Fitting a minibinder to an acidic kinase surface

How can a small protein grip a surface crowded with carboxylates, which give up their water only at a cost? That was the problem posed by this site on a kinase from Halobacteria, where aspartates and glutamates surround a modest nonpolar patch.

The target sequence was: MTQGSDPARLVVVCGLPGTGKTTVATEVAERVGGRLLRTDVVRKELVSDPAYTDAETERVYRELLDRAGRTLAGGGSAVVDGTFRTADLRGRARETAAAAGADFRLVKVECEEAVVRERIAAREDDESDADFAVHRLLREEFDPVADAGLVVDNSGDRETTRRRVHERF

The starting binder, 74 residues long, was: MSVVDRLQARKDELAAEYRQLGRPDPALNFRLRYAERQLRRMRADPGAVTPRSVEDLRAIVDAIARKIRRRRRQ

The predicted pose of the binder on its target:
Amino acid sequence: MTQGSDPARLVVVCGLPGTGKTTVATEVAERVGGRLLRTDVVRKELVSDPAYTDAETERVYRELLDRAGRTLAGGGSAVVDGTFRTADLRGRARETAAAAGADFRLVKVECEEAVVRERIAAREDDESDADFAVHRLLREEFDPVADAGLVVDNSGDRETTRRRVHERF
Amino acid sequence: MSVVDRLQARKDELAAEYRQLGRPDPALNFRLRYAERQLRRMRADPGAVTPRSVEDLRAIVDAIARKIRRRRRQ
């Protein structure tokens, strides 16, 4: 675990639903000693019955990045976990780090489509075909990631993923 | 009527049925909004309309219908 004299760092962990993004984000947070902030958690704190409107989603990301900025200003590191589908959202995260004088890293989590299909199907509910369909359609909508500092392929087992994160953080 | 028009009409009917339930459901909220976003994409860009994307959107709309039916029985 890296702690102590390292500069404060904002790490964005982005990727599609079903890629195991939260597993990667958790490992990164442990490695950097940073506060883990997740869109799913923030959304539930802001509203009791999420409507998933564009305005609600903007509110969630604004709050997420505000919290990250306060953590960085206090001298701590932050890890933000969300889809971060658009280049605009990723750019706003970069600006948050810059305003705090913190280092910025972007981690793109990827997973082979067939592996995603199998993991979603293993949930054994009647929602799995729709969840996989959302993953496939969102793959078509994801803004290109031009400057990922790290691409993490989470298609393999958990230990392989942990090793990759450990080697970079 | 195009396949996109038929999917739009079905999604709109399901949205009306969901509103009549009067019980918020975040999963239905998400899927209905996501389906509407996809329909807008398909209307704006004919290249977004492929057999695969239509199949995916149909699966989402079908799941909305199944969940509404299940909620009616509760």

Every structure and outcome here came from prediction, and none from measurement. The binder met the target mainly through its second and third helices, and a script made each set of changes on the best design so far.

The first design had methionine in place of Arg37, a helix 2 residue that formed a salt bridge with target Glu141 while lying near target Arg85. It ranked lower than the start. Methionine only grazed Glu141, suggesting that the bridge was worth more than any relief from repulsion between the arginines.

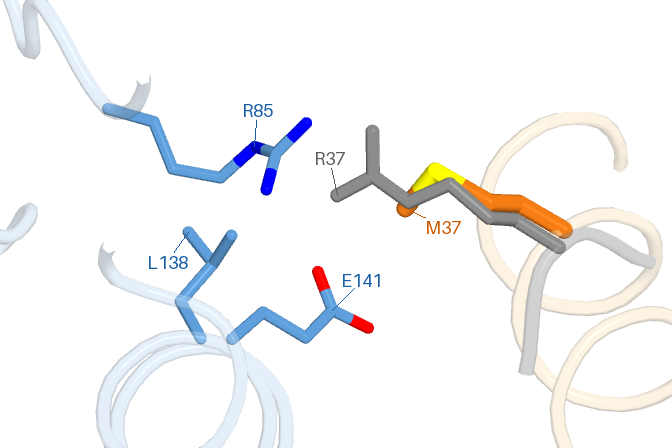
Methionine (orange) in place of binder Arg37 (gray), with target Arg85, Leu138 and Glu141 (blue). The close-ups each come from a single predicted structure, whose polar contacts are dashed; only those that persist from model to model count as bonds in the text.

Next came asparagine in place of Arg31 and tryptophan in place of Arg41, both on helix 2. Arg31 had bridged to target Glu127 and Asp131, and Arg41 had rested against target Glu141. This design was inferior to the start by the score. Tryptophan kept its contact, but asparagine lost both bridges, a plausible cause that the pairing left unproven.

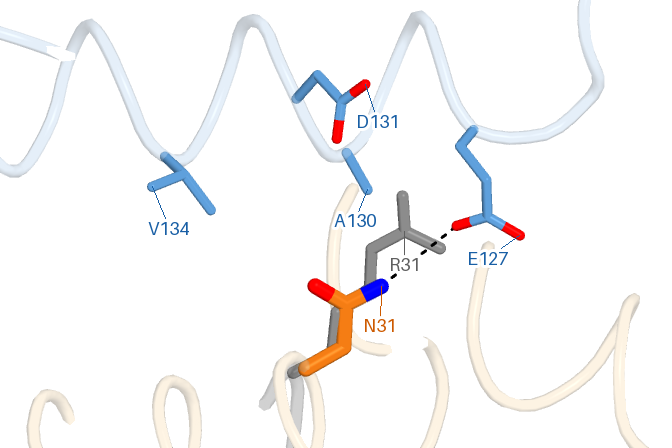
Asparagine in place of binder Arg31, with target Glu127, Ala130, Asp131 and Val134.

Glutamate in place of Arg37 was then combined with asparagine in place of Asp56, on helix 3. The old residues had paired with target Glu141 and Arg136, respectively. The design ranked far lower than the start, and the binder could not be placed reliably. Disrupting two charge pairs at once may have been responsible.

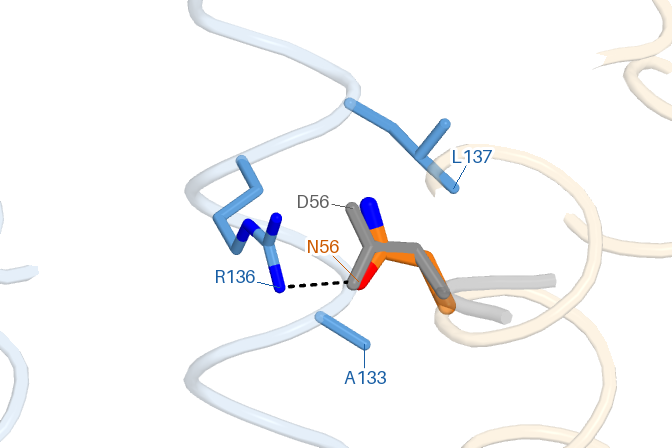
Asparagine in place of binder Asp56, with target Ala133, Arg136 and Leu137.

Another design put tyrosine in place of Arg31, the partner of target Glu127 and Asp131, and arginine in place of Lys67, which only brushed Glu127 from helix 3. It ranked higher and became the best design so far. Tyrosine lay against target Glu127 and Ala130 and hydrogen-bonded to Asp131, while Arg67 took over the bridge to Glu127. That division of labor probably helped, though neither change could be credited alone.

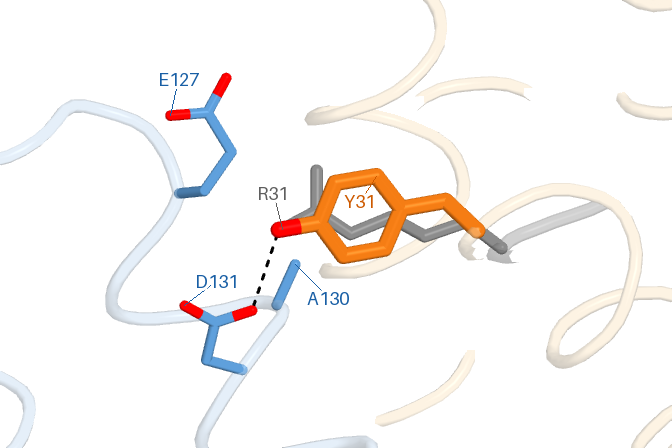
Tyrosine in place of binder Arg31, with target Glu127, Ala130 and Asp131.

With both carried forward, histidine went in place of Arg41, which touched target Glu141, and asparagine in place of Asp56, which bridged to target Arg136. The result was inferior by the score. Histidine made no lasting contact, and asparagine reduced the bridge to a hydrogen bond. Either loss could have mattered.

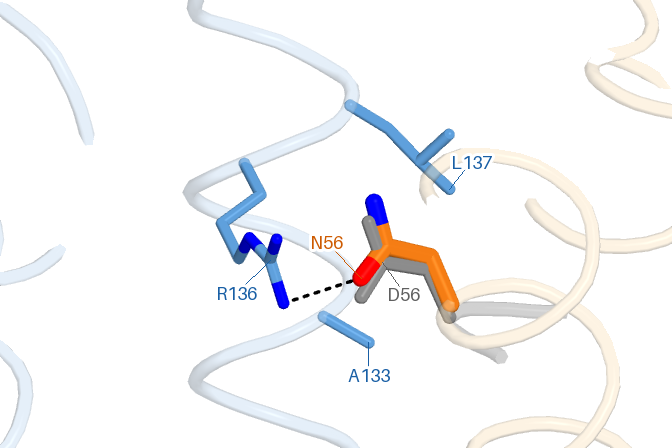
Asparagine in place of binder Asp56, beside target Ala133, Arg136 and Leu137.

Arginine then returned in place of Tyr31, which bonded to target Asp131, alongside asparagine in place of Arg33, a helix 2 residue touching target Tyr52 and Thr53. The ranking was about level, and neither change was kept. Arg31 regained both bridges, while Asn33 touched Tyr52 and bonded to the backbone of target Ala51. One workable set of contacts may simply have replaced another.

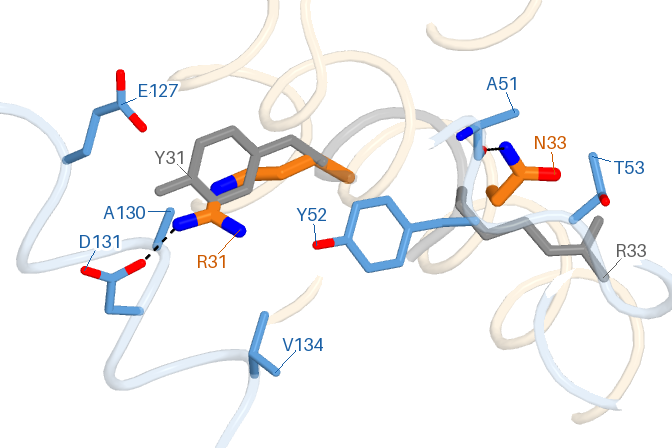
Arginine in place of binder Tyr31 and asparagine in place of Arg33, with target residues including Ala51, Tyr52, Glu127 and Asp131.

On helix 3, threonine was tried in place of Ala59, which sat against target Asp129. This design ranked far lower. The binder adopted a different pose, with threonine just skimming target Val134. Perhaps the original arrangement had no room for a branched side chain.

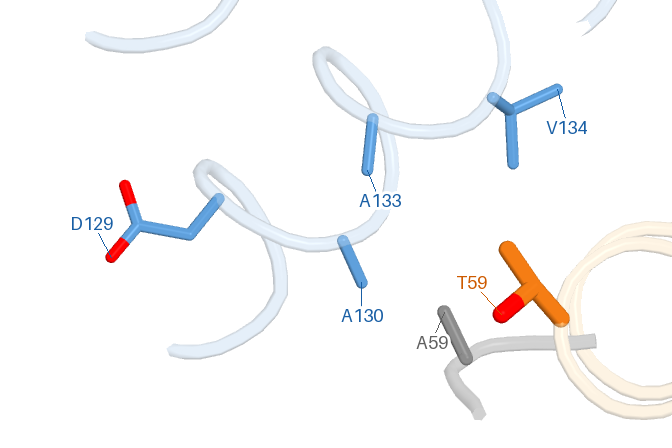
Threonine in place of binder Ala59, with target Asp129, Ala130, Ala133 and Val134.

The next design had alanine in place of Arg33, which lay against target Tyr52 and Thr53 and hydrogen-bonded to the Tyr52 backbone. It was far superior by the score and became the best design so far. Alanine still touched Tyr52, binder Tyr34 and Gln38 gained hydrogen bonds to target Glu141, and binder Arg40 bridged to target Asp54. Some packing on target Pro50 and Ala51 was lost, but removing bulk seemingly let helix 2 settle more favorably.

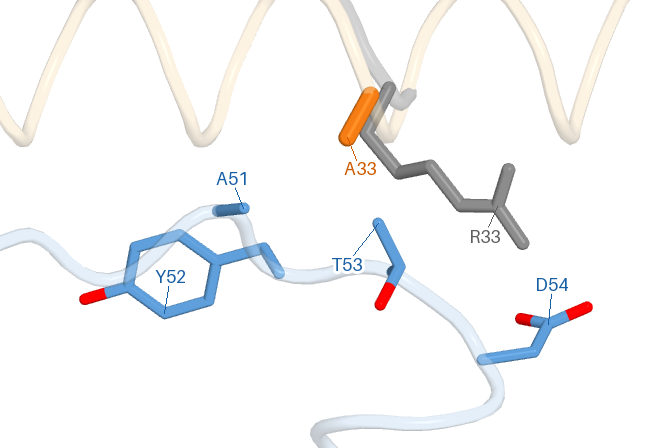
Alanine in place of binder Arg33, with target Ala51, Tyr52, Thr53 and Asp54.

On this new background, glutamate in place of Arg37, the partner of target Glu141, was tried alone. It ranked lower. The new carboxylate sat near the like charge of target Asp54, and binder Tyr34 lost its bond to Glu141. Together with the methionine result, this pointed to a preference for positive charge here.

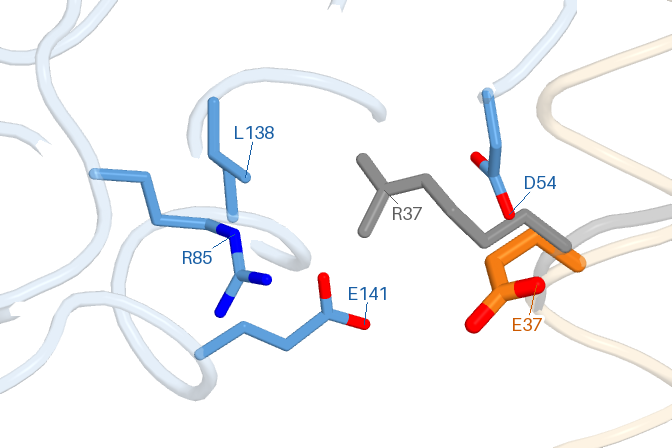
Glutamate in place of binder Arg37, with target Asp54, Arg85, Leu138 and Glu141.

Threonine in place of Ala27 altered a helix 2 position with no consistent target contact. The score hardly moved, and alanine stayed. Threonine scarcely reached target Glu127, as might be expected at the edge of an interface. Binder Arg41 lost its bridges to target Glu140 and Glu141 at no evident cost.

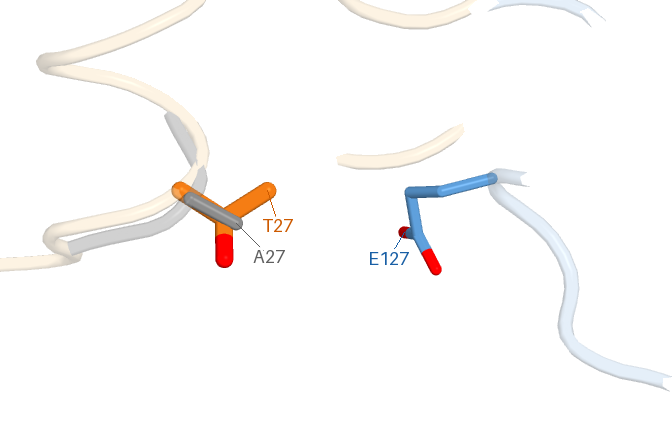
Threonine in place of binder Ala27, with target Glu127.

Then came histidine in place of Arg67, which formed a salt bridge with target Glu127. By the score, this design was inferior. Histidine hydrogen-bonded to the same glutamate, but a shorter, mostly neutral side chain was probably a poorer match for a carboxylate.

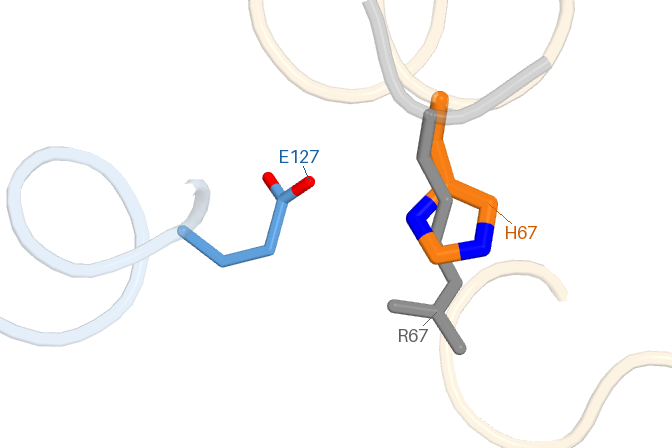
Histidine in place of binder Arg67, with target Glu127.

Early in helix 2, valine went in place of Pro26, which made only glancing contact with target Tyr52. The design ranked about the same and was not retained. Valine nestled against target Pro50 and Tyr52, so extra packing on this loop apparently added little.

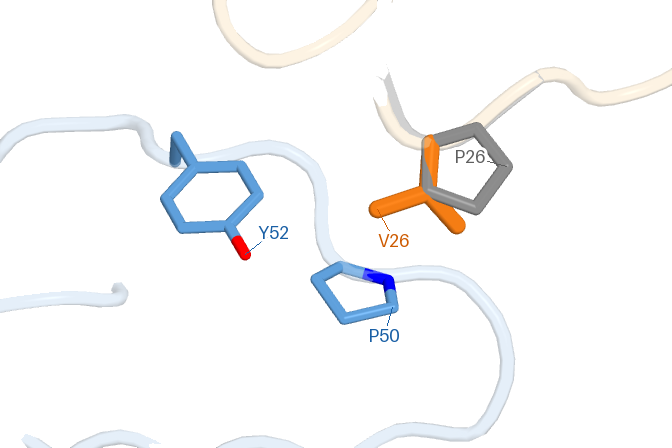
Valine in place of binder Pro26, with target Pro50 and Tyr52.

Lysine in place of Arg40, on helix 2, came with asparagine in place of Arg67. The arginines had bridged to target Asp54 and Glu127, respectively. The pair ranked lower. Lysine, though still positive, found no stable partner, and asparagine offered Glu127 only a hydrogen bond. Either missing bridge might explain the drop.

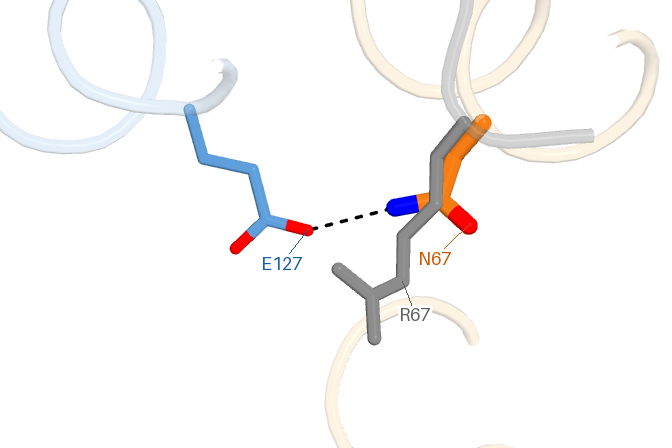
Asparagine in place of binder Arg67, with target Glu127.

Serine in place of Arg43, on helix 2, accompanied alanine in place of Val49, in a loop. Neither old residue had regularly met the target. The ranking was essentially unchanged, and the best design so far stood. The new residues also stayed clear of the target, which likely explained the indifference.

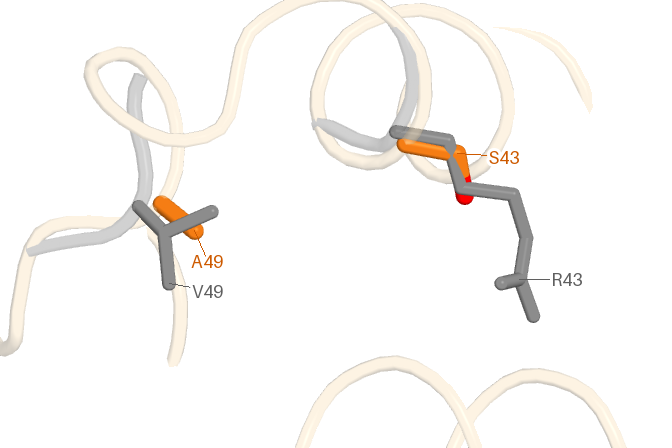
Serine in place of binder Arg43 and alanine in place of Val49, with no target residue near enough to draw.

Helix 3 then received proline in place of Asp56 and valine in place of Arg66. The aspartate had bridged to target Arg136, and the arginine had bonded to the backbone of target Asp126. This design was far inferior by the score. Proline preserved the local packing, but both polar links disappeared, although binder Glu55 picked up Arg136. Proline, lacking an amide hydrogen, may also have strained the helix, but the two changes could not be separated.

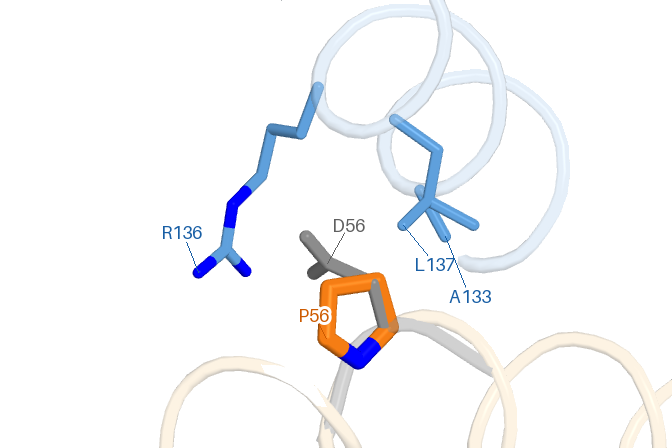
Proline in place of binder Asp56, with target Ala133, Arg136 and Leu137.

Arginine in place of Pro24, a loop residue touching target Asp49, was paired with isoleucine in place of Phe30, which contacted target Tyr52 and Val134 from helix 2. The design ranked far lower. Arginine still touched Asp49, but isoleucine missed Val134, and binder Tyr34 lost interactions with target Leu137, Leu138 and Glu141. The phenyl ring may have seated the helix, though the loop change could also have contributed.

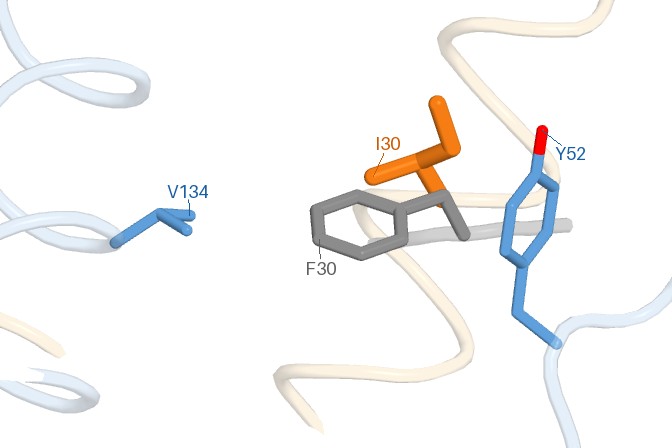
Isoleucine in place of binder Phe30, with target Tyr52 and Val134.

The best design overall carried tyrosine in place of Arg31, alanine in place of Arg33 and arginine in place of Lys67. It ranked far higher than the start, and its interface was predicted with confidence.

Its sequence was: MSVVDRLQARKDELAAEYRQLGRPDPALNFYLAYAERQLRRMRADPGAVTPRSVEDLRAIVDAIARRIRRRRRQ

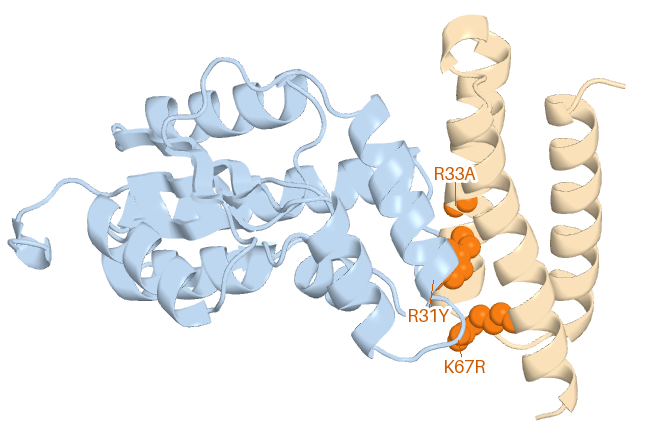
The final complex, with the target pale blue, the binder pale orange and side chains that differ from the start as orange spheres.

What, then, did the predictions favor? At the center were the binder's aromatic and nonpolar side chains: Phe30 spanning target Tyr52 and Val134, Tyr34 on Val134, Leu137 and Leu138, and Ile60 on Ala130, Ala133 and Val134. Ile60 and Tyr34 were never varied, so their importance was inferred from contacts. Nearby, small alanines were preferred at binder positions 33 and 59, while position 31 appeared to accept tyrosine or arginine, both able to reach target Asp131.

Around that center, the predictions favored matched charges, with binder arginines at 37, 40 and 67 facing target Glu141, Asp54 and Glu127, and binder Asp56 facing target Arg136. The evidence was cleanest at 37 and 67, which were changed singly. The rankings argued against neutralizing these pairs, against threonine at 59 and, from paired changes, against proline at 56 or losing the ring at 30. Even on this acidic surface, arginine seemed most useful where it met a carboxylate, and the largest predicted gain came from trimming one that did not.